Editing a nanobody against a bacterial YchJ-like protein

The starting design is a 124-residue nanobody that rests its CDR1 and CDR3 loops against helices of a bacterial YchJ-like middle NTF2-like domain-containing protein. All structures and changes in binding described here are computed, and none has been checked by measurement.

Target sequence: MSQCPCGSGKALDACCGPVLSGEVSAPTAEVLMRSRYCAFVTGAVDFLTESLHPAHRHDHDAAATRRWAEQSDWMGLEIVSIEAGGEGDEEGKVEFIATFKEKGMVRRHHEMSSFKKDQGRWYFVDGKMVLPETQVHEGPKVGRNDPCPCGSGKKFKKCCGR

Starting nanobody: QVQLVESGGGLVQAGGSLRLSCAASRRVLKYYTVAWFRQAPGKEREFVAKISPSDDTTTYGDSVKGRFTISRDNAEYLVYLQMDSLKPEDTAVYYCAATLSAKAGTRPEDYKYWGQGTQVTVSS

Numbering runs sequentially along each chain, without an antibody numbering scheme. In the binder's CDR1, V28, Y31 and Y32 gather around target T42, and R26 lies against target E70. In CDR2, S54 touches target M1. In CDR3, L100 covers target L20 and T42, S101 hydrogen-bonds to target E23, and A102 meets target D13. Every edit is made in the binder and judged against the working design, the best so far.

The first mutant is S54G, and predicted binding is preserved. Glycine gives up the contact with target M1, while binder A102 gains a backbone hydrogen bond to target D13. The serine seems dispensable, but with nothing gained overall, it stays.

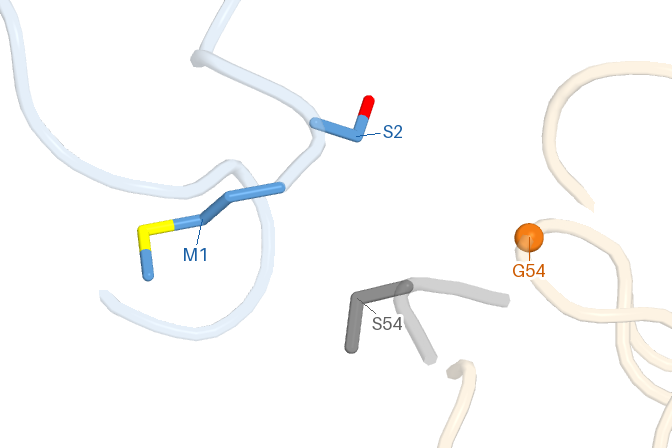
S54G near target M1 and S2, with the old side chain gray, the new one orange and target residues blue. The close-ups each come from a single predicted structure, whose polar contacts are dashed; the discussion ignores those that don't recur across predictions.

Predicted binding by the Y31V, S54Y, S101N mutant trails far behind the working design. No reliable pose emerges. Valine may be too small to span target P5, L12, V41 and T42 as tyrosine does, though either other edit could be responsible.

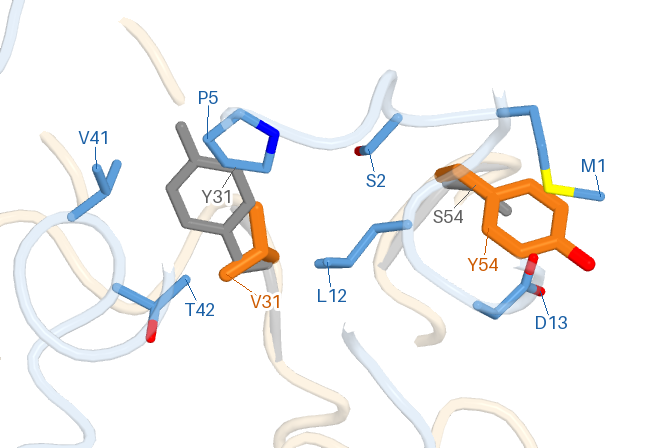
Y31V and S54Y, overlaid on the earlier pose, near target M1, P5, L12 and T42.

The binder bearing S54M and K112R is expected to stick much less well. The model cannot place it with confidence. Binder S54 touches target M1 and K112 only grazes target D46 and E50, so these modest contacts do not explain the loss.

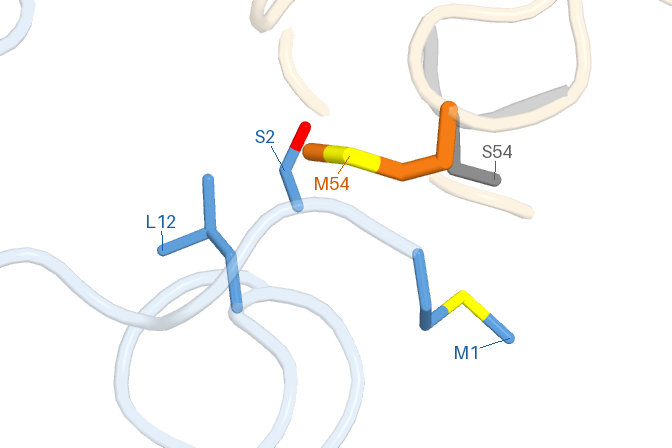
S54M, overlaid on the earlier pose, near target M1, S2 and L12.

With L100Y, S101I and K103P, predicted binding is greatly diminished. The pose becomes uncertain. Tyrosine may crowd target L20 and T42, isoleucine's side chain cannot hydrogen-bond to target E23, and proline constrains the loop, but their effects cannot be separated.

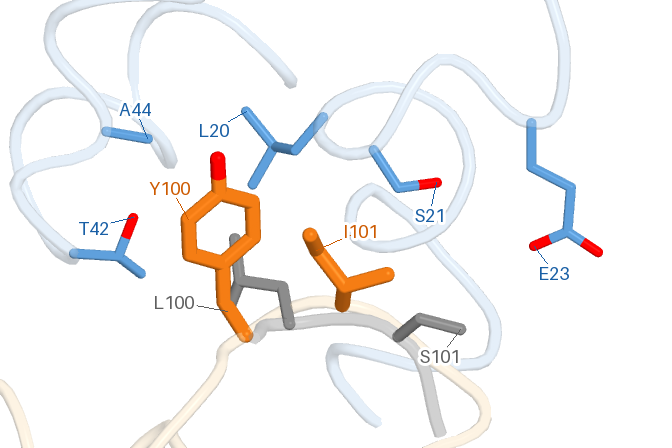
L100Y and S101I beside target L20, E23 and T42.

Computed binding by the S54G, L100F, S101G mutant falls well short of the working design. It has no dependable placement. Since S54G is tolerated alone, suspicion falls on the ring introduced beside target L20, the lost hydroxyl beside target E23, or both.

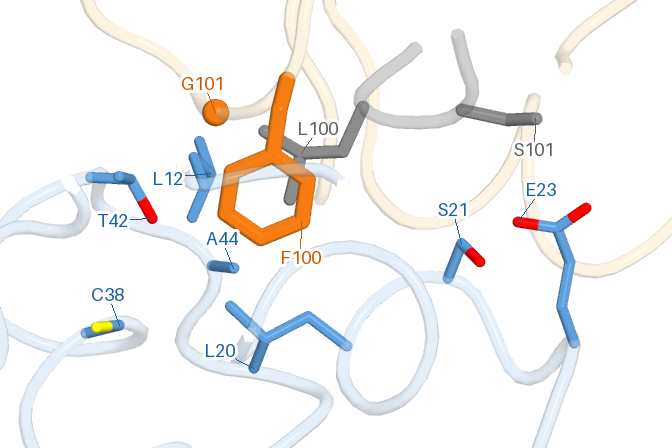
L100F and S101G near target L20, S21, E23 and T42.

The binder bearing R26K, Y31W and L100I is predicted to stick better. K26 stays against target E70 and adds hydrogen bonds to the backbone of A69 and S72. The broader ring of W31 keeps the tyrosine's partners and reaches target S2 and Q3, while I100 adds target S21 to L20 and T42. Closer coverage of the surface plausibly helps, though no single edit can take the credit. All three enter the working design.

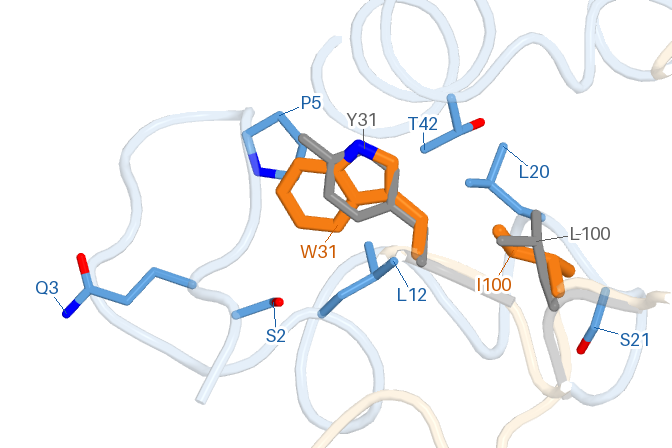
Y31W and L100I among target S2, Q3, P5, L12, L20, S21 and T42.

With S101G alone, predicted binding drops sharply. No convincing pose remains. Glycine removes the hydroxyl that bonds to target E23 and makes the backbone more flexible, either of which might unsettle CDR3. This edit may also have contributed to the earlier loss alongside L100F.

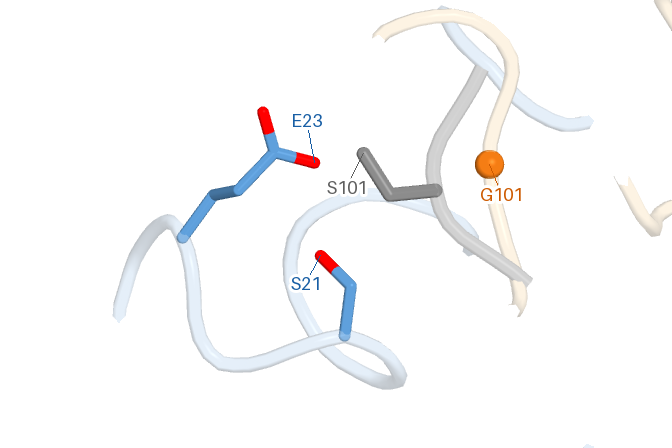
S101G, overlaid on the earlier pose, beside target S21 and E23.

Predicted binding by the S101R, A102G mutant surpasses that of the working design. Arginine lies against target S21 and replaces the hydrogen bond to E23 with a salt bridge, a natural match for an acidic partner. G102 bonds to target D13 through its backbone, where alanine simply rested against it. CDR1 also rearranges: binder K26 lets go, and R27 engages target T42 and the backbone of V41 and A69. Both edits are carried forward.

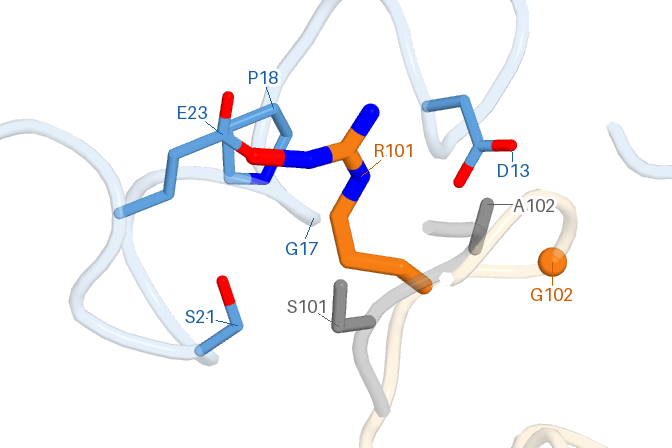
S101R and A102G near target D13, G17, P18, S21 and E23.

The binder bearing W31F, I100L and R101S is expected to hold the target far more weakly. F31 keeps the tryptophan's main partners, but L100 loses target L12, G17 and S21, and S101 reduces the salt bridge with target E23 to a hydrogen bond. Binder R27 also disengages as K26 returns. The thinner CDR3 interface is a likely contributor.

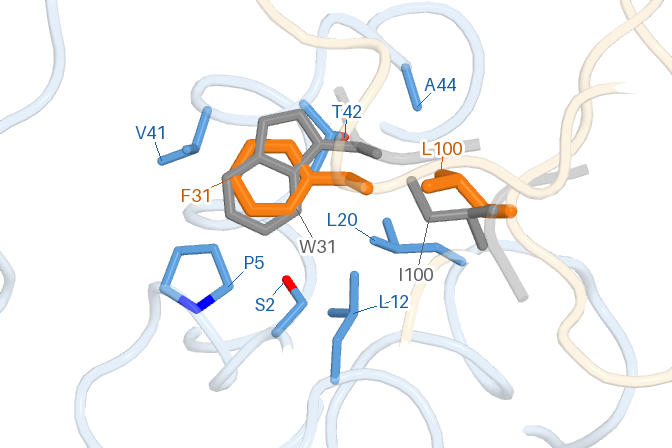
W31F and I100L near target P5, L12, L20, V41 and T42.

With S54T, I100N and G102H, computed binding is much reduced. The model finds no trustworthy arrangement. Asparagine puts a polar amide where isoleucine meets target L12 and L20, and histidine adds bulk where the binder's backbone approaches target D13. Either could be costly, and the threonine's part is unknown.

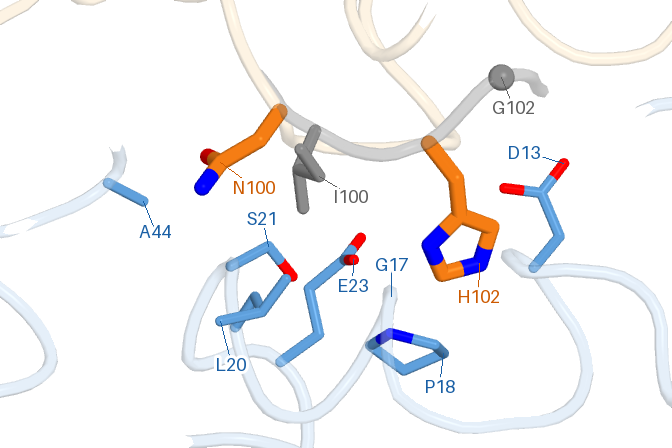
I100N and G102H near target D13, G17, L20 and S21.

Predicted binding by the R27N, Y32Q, G102A mutant lags far behind. The shorter N27 bonds to the backbone of target F40 and A69 but loses the arginine's bonds to V41, E70 and S72. Q32 keeps the hydrogen bond to target T42 without the ring's packing, and A102 only brushes target D13. Binder Y113 also loses its bond to target D46. These losses probably add up.

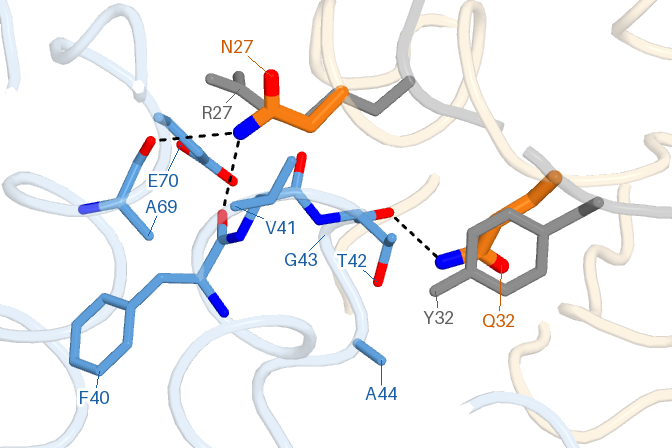
R27N and Y32Q near target F40, V41, T42, A69 and E70.

The binder bearing T99I is predicted to stick better than the working design. Threonine scarcely reaches target S21, whereas isoleucine settles against it, although binder K112 loses a hydrogen bond to the backbone of target L20. The larger nonpolar side chain probably fills the space better while keeping threonine's branched shape. T99I is retained.

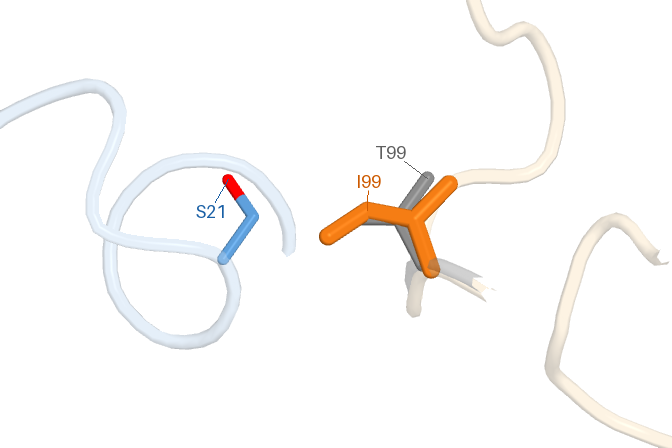
T99I beside target S21.

With Y32I, predicted binding is severely diminished. The binder has no secure pose. Tyrosine both lies against target T42 and hydrogen-bonds to its backbone, so a nonpolar side chain alone appears to be a poor substitute.

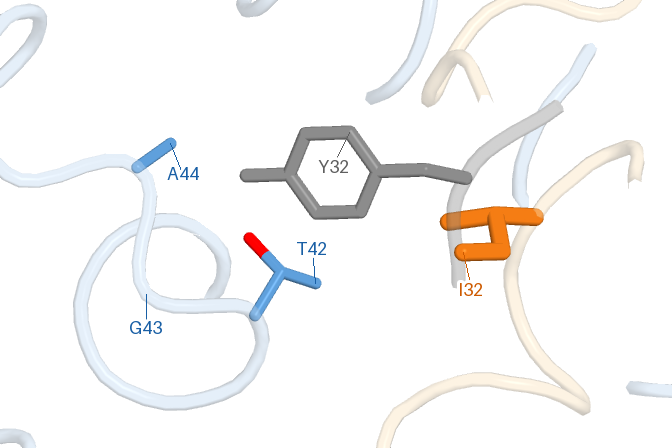
Y32I beside target T42, G43 and A44.

Computed binding by the Y32Q, S54N, K112D mutant is far below that of the working design. Its placement is again unresolved. Binder K112 now forms salt bridges with target D46 and E50, which aspartate would be expected to repel. The ring against target T42 is also gone, so the charge reversal cannot be singled out.

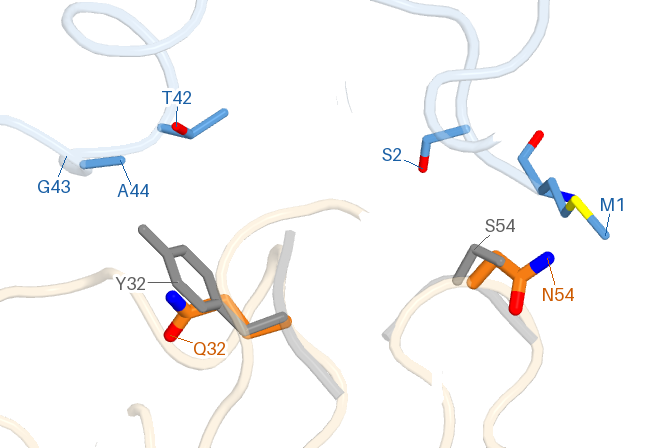
S54N and Y32Q, overlaid on the earlier pose, near target M1, S2 and T42.

The binder bearing K30Y is expected to stick much more poorly. No pose can be assigned with confidence. The lysine makes only glancing contact with target S2, so the contacts leave this result unexplained.

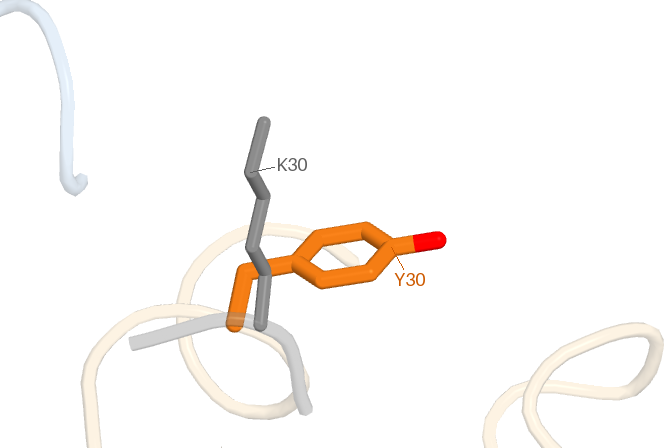
K30Y, overlaid on the earlier pose, with no target residue close enough to be drawn.

With R27S and S54K, predicted binding falls steeply. The pose shifts. S27 holds only target T42, abandoning the backbone of V41, A69, E70 and S72, while K54 still touches target M1. Across the interface, binder R101 loses its salt bridge with target E23. Arginine's long reach may help set the orientation of the whole binder, although the lysine could contribute to the shift.

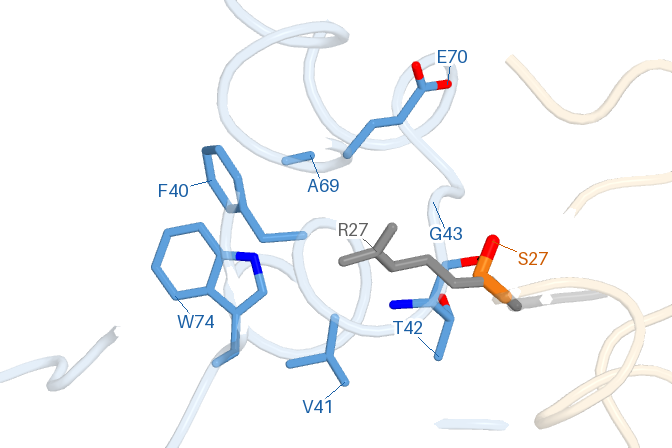
R27S near target V41, T42, A69 and E70.

Predicted binding by the R101L mutant trails that of the working design. Arginine here lies along target G17, P18 and S21 and forms salt bridges with both D13 and E23. Leucine makes only faint contacts, and binder G102 and K103 lose their backbone bonds to target D13. The charged side chain thus seems to steady its neighbors as well, and R101 stays.

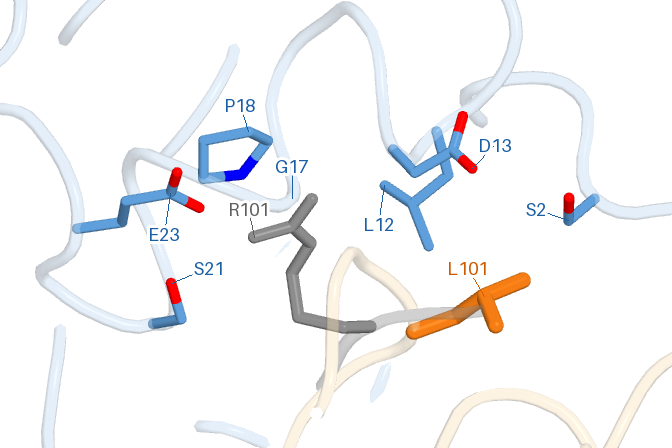
R101L near target D13, G17, P18, S21 and E23.

The best design overall carries R26K, Y31W, T99I, L100I, S101R and A102G. It is predicted to bind far better than the start, and its interface is modelled with confidence.

Final nanobody: QVQLVESGGGLVQAGGSLRLSCAASKRVLKWYTVAWFRQAPGKEREFVAKISPSDDTTTYGDSVKGRFTISRDNAEYLVYLQMDSLKPEDTAVYYCAAIIRGKAGTRPEDYKYWGQGTQVTVSS

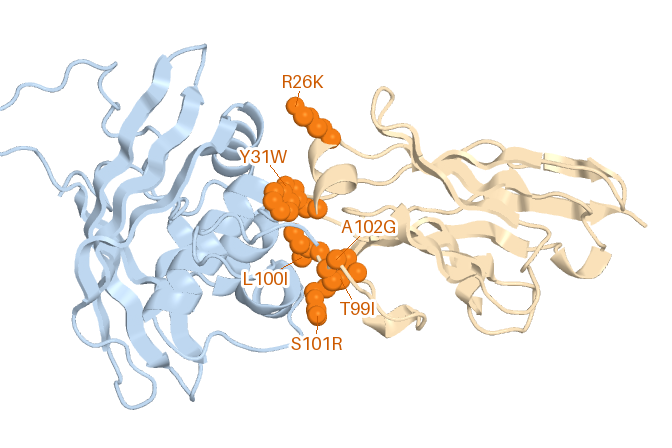
The final complex, with the target pale blue, the binder pale orange and side chains that differ from the start as orange spheres.

The predictions favor a binder that covers the surface around target L12, L20 and T42 and places positive charges at its edges. In CDR1, that means a broad aromatic at 31 over target P5, L12 and V41, tyrosine at 32 against target T42, and a long hydrogen-bond donor at 27 reaching the target backbone at V41 and around E70. In CDR3, they favor isoleucine at 99 and 100 beside target S21, arginine at 101 between target D13 and E23, and glycine at 102, whose backbone meets D13. Binder K112 and Y113 complement the acidic patch at target D46 and E50.

Single edits argue against glycine or leucine at 101, isoleucine at 32 and tyrosine at 30. Less certainly, because they come only in combination with other edits, the predictions disfavor shorter side chains at 27, smaller ones at 31, aromatic or polar ones at 100, larger ones at 54 or 102, and a negative charge at 112.